The target is a bacterial hydrogenase maturation protease, or possibly one domain of it: MKKRVREGKIVILGVGNLLLGDEGVGVHLIQKLREMEIGEGIELVDGGTSLLDFIPQREDVSKLIIVDAIKLGGKPGTTYKICVDSSLLKGAKGMTSLHQLGVVETLAIAQKMGKLPPTIIIGIEPKEIGYGLKLSSEVERKMGKMVNLILGEVKDKRN

The starting design is a minibinder of 86 residues: MEFFTKKEIKKVEKGFKNAPEELKKEGIEISPETGEKKAKAHVRYLELVNAGIYDPEAKREFASVLLDMAELYRQYRKVKKEVKAQ

In silico complex, binder last:
């Protein structure tokens, strides 16, 4: 029996599709973060629309930060921080297009398999959905805030 | 309690109708007929969400649009990777 004493990686996972306007914001944020020095032990993943392929295959993740567009009825550009727990996963059935990509259902599957690390979702309310290669001005203006929220979840407790 | 405004829905429609021309510039071929079909399916679904109406057939058509866009995204990533390698 092997002893597992490993510092897990903090994974920042961008979810979405660059062809779908603001629903690509998670991937845009990964691209932006890759241009920055963000520290060691942090992995940036462009998950695209294939979240299920990533989570069940990883056992070296100590914290998962999912970045996505989330339409909750707020003003476009509103940012959200959602801590994922078992209550959320059991009760989170939405009618929004973001839930059609199955993020919450994917997390519930991973949790049932005993493979879900501590997970948060950092989200932003979209303005423009459907086909489009660009972020709306409302979401684009909040990219700096989104970066700060993400890095805040990585860098606290380093001092 | 309207999740999607009329302006948002019209923009979704226009975007998908224009997608074949825009994707061609990126090296991805889809027919104008395909763009129109995606526009109709997406718009119908958004209108039903606004109305609070569950229509499983419309949801399946919308899911088909999302699956097609996921495949086009995989193609887009492949094309961009090949261009950078040149």
């Amino acid at each position: 029996m092997k002893k597992r004493v490993r510092e897990g990686k903090i994974v920042i996972l961008g979810v979405g599709n660059l062809l779908l306007g603001d629903e690509g914001v998670g991937v845009h944020l990964i691209q932006k973060l890759r241009e920055m020095e963000i520290g060691e032990g942090i992995e940036l993943v462009d998950g695209g629309t294939s979240l299920l392929d990533f989570i069940p295959q990883r056992e070296d993740v100590s914290k998962l930060i999912i970045v996505d567009a989330i339409k909750l009825g707020g003003k476009p550009g509103t940012t959200y921080k959602i801590c994922v727990d078992s209550s959320l996963l059991k009760g989170a059935k939405g009618m929004t297009s973001l839930h059609q990509l199955g993020v919450v259902e994917t997390l519930a599957i991973a949790q049932k398999m005993g493979k879900l690390p501590p997970t948060i979702i950092i989200g932003i309310e979209p303005k423009e959905i459907g086909y489009g290669l660009k972020l709306s001005s409302e979401v684009e203006r909040k990219m700096g805030k989104m970066v700060n929220l993400i890095l805040g979840e990585v860098k606290d407790k380093r001092n | 309690m309207e999740f999607f405004t009329k302006k948002e829905i019209k923009k979704v429609e226009k975007g998908f109708k224009n997608a074949p021309e825009e994707l061609k510039k990126e090296g991805i071929e889809i027919s104008p007929e395909t763009g129109e079909k995606k526009a109709k399916a997406h718009v119908r679904y958004l209108e039903l969400v606004n109305a609070g109406i569950y229509d499983p057939e419309a949801k399946r058509e919308f899911a088909s649009v999302l699956l097609d866009m996921a495949e086009l995204y995989r193609q887009y990533r492949k094309v961009k990777k090949e261009v950078k390698a040149q």

The site is made mostly of target loops. The binder's first helix lies along the loop holding target residues E128 to L133, with several side chains gathered around Y131. Its third helix runs past target N17 to L20, a stretch rich in leucine, and also reaches D46, T49 and Q100. All structures and effects on binding described here come from calculation, not from measurement.

## Candidate 1: Y76I

Problem: Binder Y76, in the third helix, rests against target L19. What happens when isoleucine replaces it?

Solution: The mutation is predicted to be damaging. The calculation finds no reliable placement for the binder, so there are no new contacts to read. Isoleucine is hydrophobic enough to partner a leucine, but it may lack the reach and broad face of the ring.

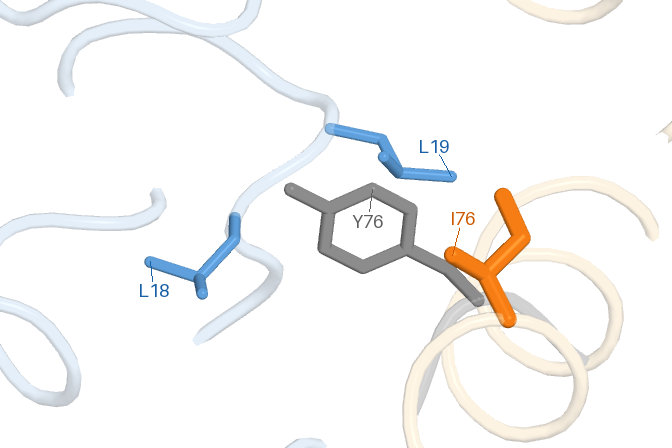
Y76I laid onto the earlier pose, with the old side chain in gray, the new one in orange, and target L18 and L19 in blue. The close-ups each come from a single predicted structure, whose polar contacts are dashed; the text follows the consensus of the predictions, so the two can differ.

## Candidate 2: M69L

Problem: Binder M69, also in the third helix, touches target L19 and L20 and makes a backbone hydrogen bond to N17. How does M69L compare with the starting design?

Solution: It is a poorer predicted binder, and its position on the target is uncertain. The two side chains are similar in size and hydrophobicity, which suggests that shape matters: methionine is unbranched and can extend farther.

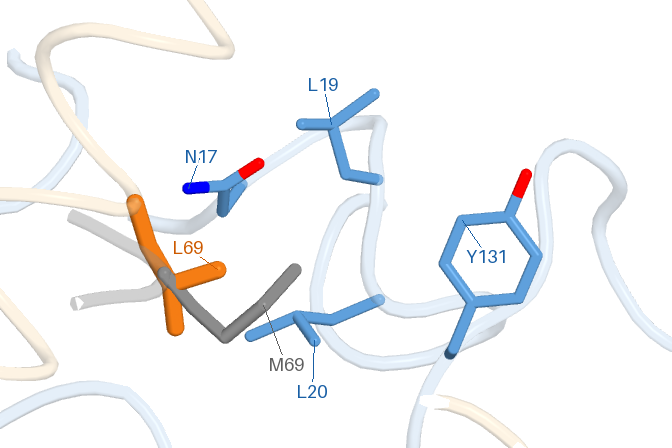
M69L with target N17, L19, L20 and Y131.

## Candidate 3: K59L

Problem: In the starting design, K59 of the third helix has no consistent contact with the target. What should we expect from K59L?

Solution: The predicted effect is strongly negative, and no dependable pose emerges. The starting contacts do not explain this result.

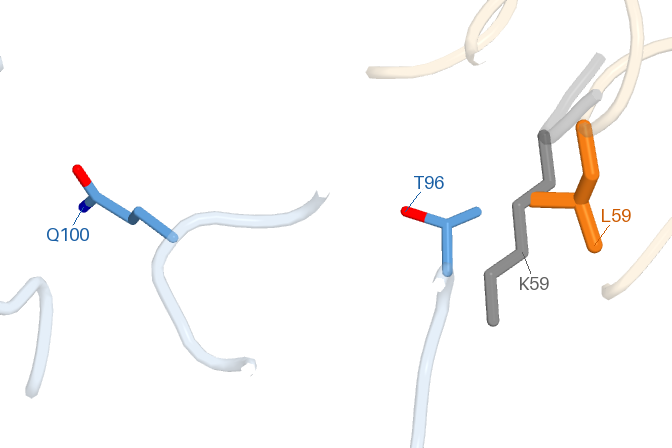
K59L with target T96 and Q100.

## Candidate 4: Y73L

Problem: From the third helix, binder Y73 lies against target N17, L18 and L19. How does a leucine fare among these neighbors?

Solution: Y73L is heavily disfavored by the calculation, which cannot settle on a bound arrangement. Leucine is shorter than tyrosine and has no polar tip. Either difference could matter beside a loop that offers polar groups as well as hydrophobic side chains.

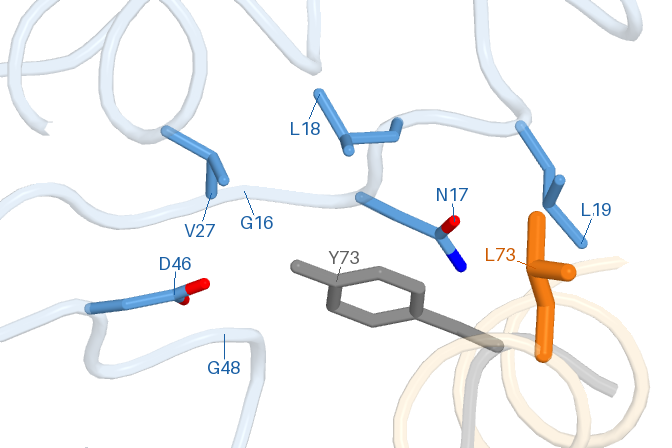
Y73L laid onto the earlier pose, with target residues including N17, L18, L19 and D46.

## Candidate 5: F4R

Problem: Binder F4 sits in the loop before the first helix, in contact with target K71 and I129. What does F4R do?

Solution: This candidate is a poorer predicted binder than the starting design, which remains the best design so far. Its pose is unresolved. A plausible reason is that arginine gives target I129 a less hydrophobic partner while bringing a positive charge close to target K71.

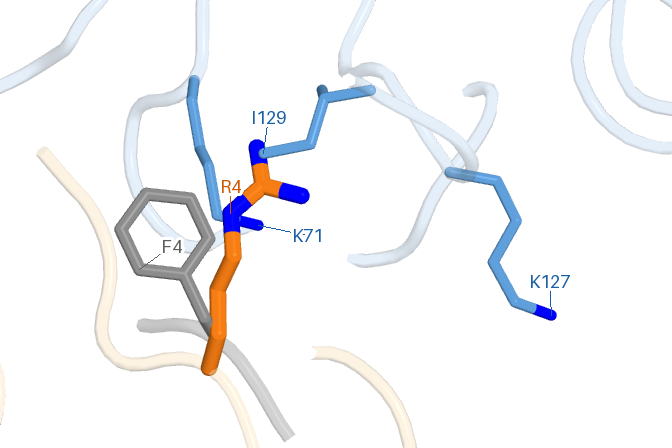
F4R laid onto the earlier pose, with target K71, K127 and I129.

## Candidate 6: A19M

Problem: Binder A19 is one of the first-helix residues touching target Y131. What follows when its methyl group gives way to the longer side chain of methionine?

Solution: A19M is predicted to be advantageous and is carried forward. M19 still touches Y131, and binder E22 gains a hydrogen bond to the same tyrosine. The flexible methionine probably covers the ring more fully, and it may help to position the tyrosine for that bond.

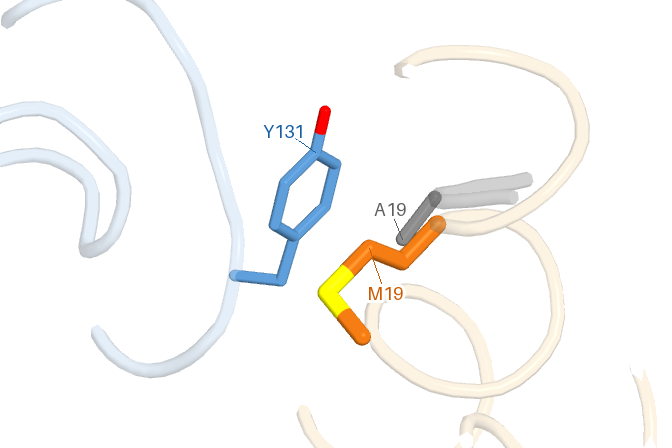
A19M beside target Y131.

## Candidate 7: M69F

Problem: The best design so far now carries A19M. How does it respond when binder M69, which meets target N17, L19 and L20, becomes phenylalanine?

Solution: The mutation is predicted to be very damaging, and the binder has no trustworthy placement. A rigid ring may be unable to fit where a slender methionine bends against the two target leucines.

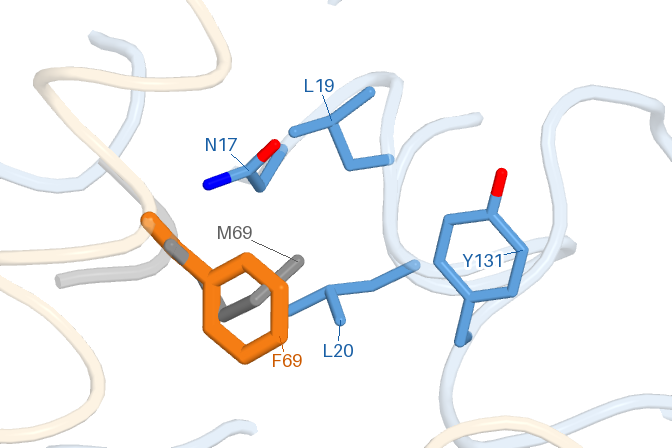
M69F with target N17, L19, L20 and Y131.

## Candidate 8: M69N

Problem: Binder M69 combines a backbone hydrogen bond to target N17 with hydrophobic contact to L19 and L20. What is the effect of a small, polar asparagine here?

Solution: The predicted effect is negative. N69 keeps the backbone bond but touches neither leucine, and the hydrogen bond from binder E22 to target Y131 also disappears. The backbone bond alone seems unable to make up for the missing hydrophobic contact.

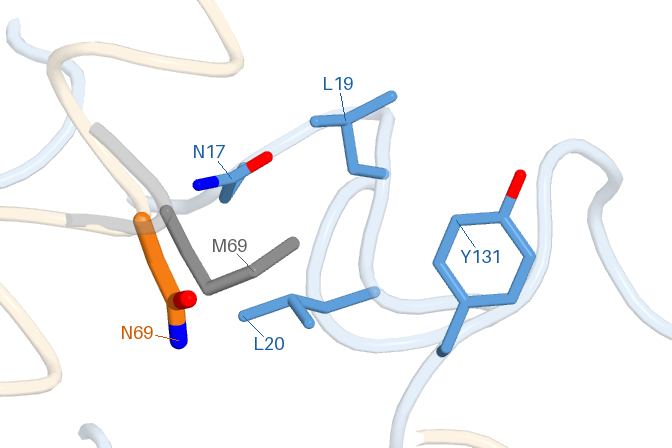
M69N with target N17, L19, L20 and Y131.

## Candidate 9: M69L

Problem: M69L is now made in the presence of A19M, again replacing the methionine that meets target N17, L19 and L20. How does it compare with the best design so far?

Solution: The calculation disfavors it here too. This time the contacts can be read: L69 keeps the backbone bond to N17 and the contact with L20, but loses L19. Elsewhere, binder E8 loses a salt bridge with target K71, and binder E22 its hydrogen bond to target Y131. Leucine apparently cannot span both target leucines, and the binder may shift as a result.

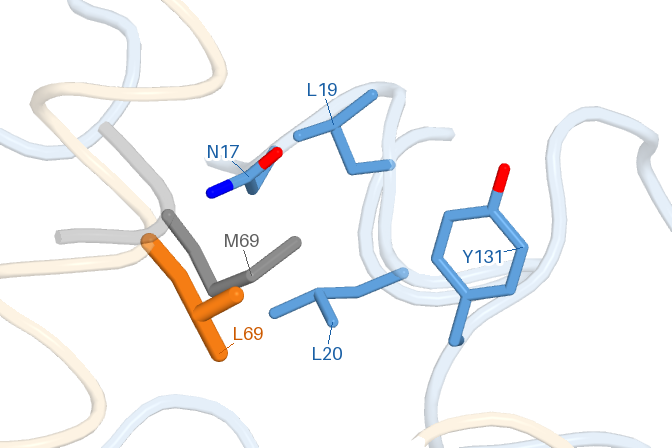
M69L shown with target N17, L19, L20 and Y131.

## Candidate 10: F16R

Problem: Binder F16, in the first helix, lies over target G130 and Y131. What happens with arginine in its place?

Solution: F16R is a far poorer predicted binder, with no reliable pose. Glycine leaves its backbone open to a flat ring, and a neighboring tyrosine adds aromatic surface. A charged, flexible arginine probably matches that patch much less well.

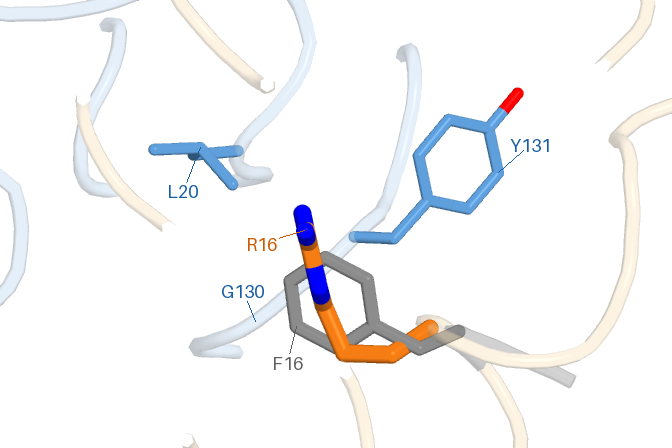
F16R laid onto the earlier pose, with target L20, G130 and Y131.

## Candidate 11: Y76W

Problem: In the best design so far, binder Y76 touches target L19 and L133. How does tryptophan do at this position?

Solution: Y76W is favored by the calculation and is kept alongside A19M. W76 contacts target L18 and L19, giving up L133. Taken with Y76I, this suggests that the position rewards a broad aromatic surface, which can cover adjacent leucines, more than hydrophobicity alone.

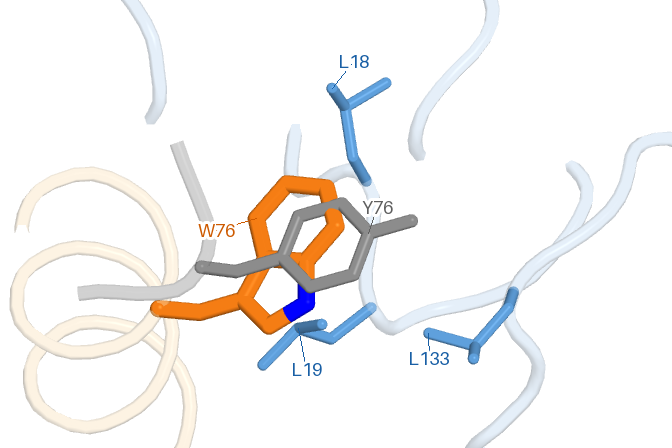
Y76W with target L18, L19 and L133.

## Candidate 12: E22F

Problem: Binder E22, in the first helix, both rests against target Y131 and forms a hydrogen bond with it. What comes of exchanging it for phenylalanine?

Solution: The predicted effect is strongly negative. F22 touches target Y131 and L133, but its side chain cannot make the hydrogen bond, and binder E26 loses its own contact with L133. The ring may therefore cost a polar interaction while displacing a neighbor.

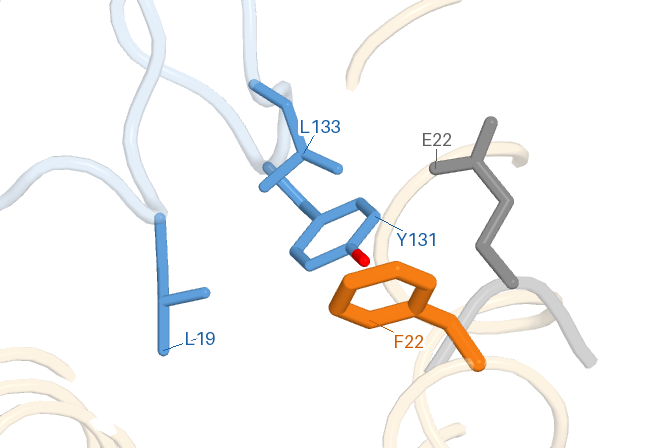
E22F with target L19, Y131 and L133.

## Candidate 13: Y73E

Problem: Binder Y73 contacts target N17, L18 and L19. What does glutamate do here, in the design carrying A19M and Y76W?

Solution: Y73E is predicted to be advantageous and joins the best design so far. E73 preserves those contacts and adds a hydrogen bond to the backbone of target L18. A carboxylate is a good acceptor for a backbone NH, which may explain the gain. Leucine, tried in the starting design, has no side-chain group able to make such a bond.

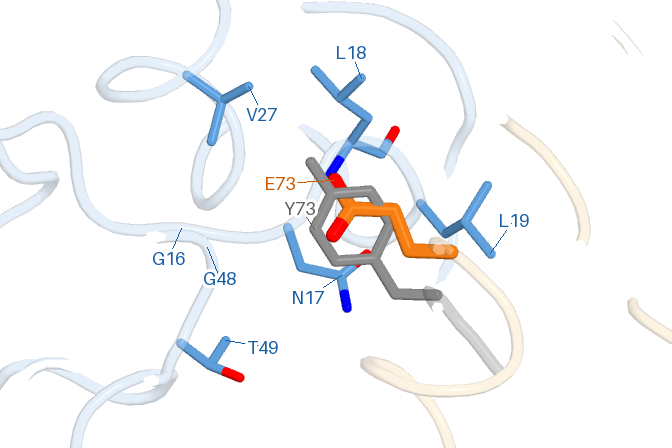
Y73E with target residues including G16, N17, L18 and L19.

## Candidate 14: K11R

Problem: Binder K11, in the first helix, lies against target E128 and forms a salt bridge with it. What changes with K11R?

Solution: The mutation is predicted to be tolerated, with about the same result as before, and the lysine is retained. R11 trades the E128 interactions for a hydrogen bond to the backbone of target K127. The two arrangements appear to be of similar value.

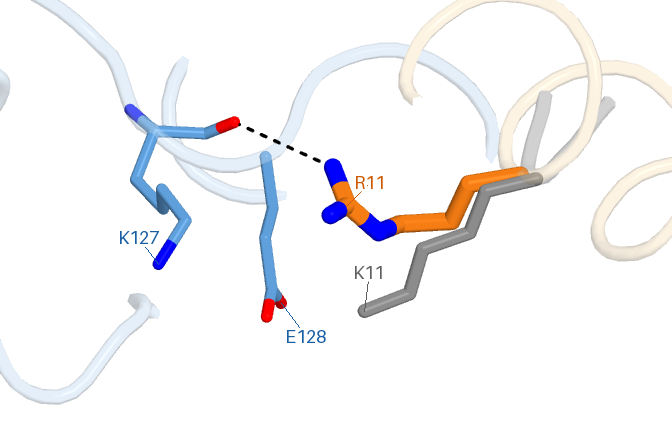
K11R with target K127 and E128.

## Candidate 15: M69H

Problem: Binder M69 still touches target L19 and L20 and makes its backbone bond to N17. How does histidine fare there, alongside A19M, Y73E and Y76W?

Solution: M69H is strongly disfavored by the calculation. H69 holds on to N17 and L20 but loses L19. Leucine shows the same pattern at a smaller predicted cost, so these contacts do not account for the size of the effect. As with phenylalanine, a rigid ring may fit poorly.

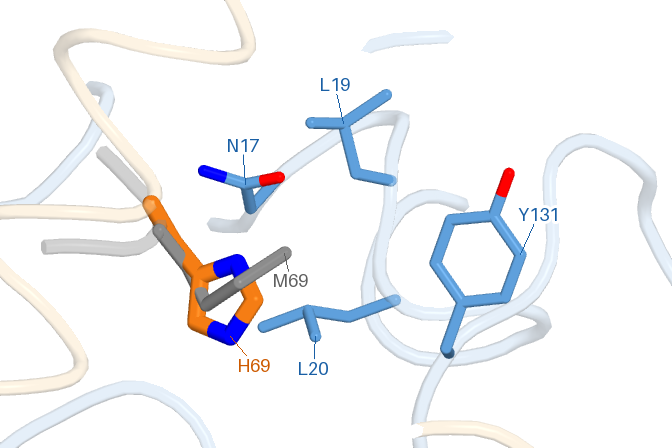
M69H with target N17, L19, L20 and Y131.

## The resulting design

The best design overall is candidate 13, which carries A19M, Y73E and Y76W: MEFFTKKEIKKVEKGFKNMPEELKKEGIEISPETGEKKAKAHVRYLELVNAGIYDPEAKREFASVLLDMAELERQWRKVKKEVKAQ

It is a far better predicted binder than the starting design, and its interface is modelled with confidence.

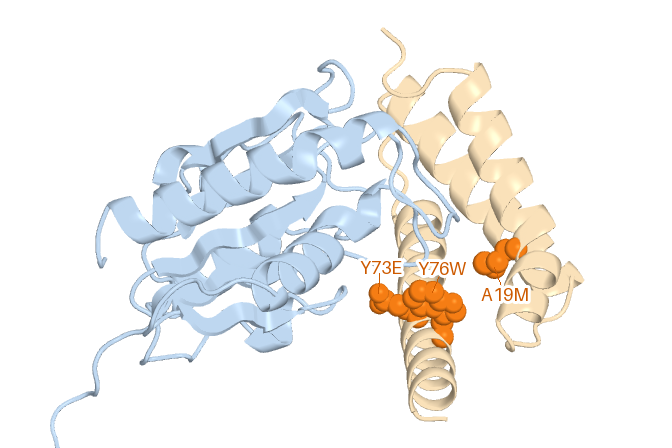
The whole final complex, with the target in pale blue, the binder in pale orange, and the side chains changed by A19M, Y73E and Y76W as orange spheres.

## What this target wants from a binder

Along target N17 to L20, the predictions favor a different chemistry at each of three positions in the binder's third helix. Position 69 does best with methionine, the only residue tried that is seen to reach both target L19 and L20. Position 73 does best with glutamate, which can bond to the loop's backbone, and position 76 with the broad ring of tryptophan. Next to them, binder R77 forms a salt bridge with target D46, although no mutation tests its worth.

Around target Y131, the predictions favor an aromatic residue at binder position 16, methionine over alanine at 19, and glutamate over phenylalanine at 22. The E22 hydrogen bond is absent from the final model, so it may be only part of that residue's value. Binder F4 supplies a ring against target K71, L98 and I129, while position 11 accepts either lysine or arginine. Lysine is strongly preferred to leucine at binder position 59, and it touches target L101 in the final model.

The changes to avoid, according to the predictions, are arginine in place of the binder's rings at 4 and 16, leucine at 59 or 73, isoleucine at 76, phenylalanine at 22, and branched, small polar or ring-shaped replacements for M69. Hydrophobic surface appears to help only where its shape suits the target's loops and it leaves useful polar contacts intact.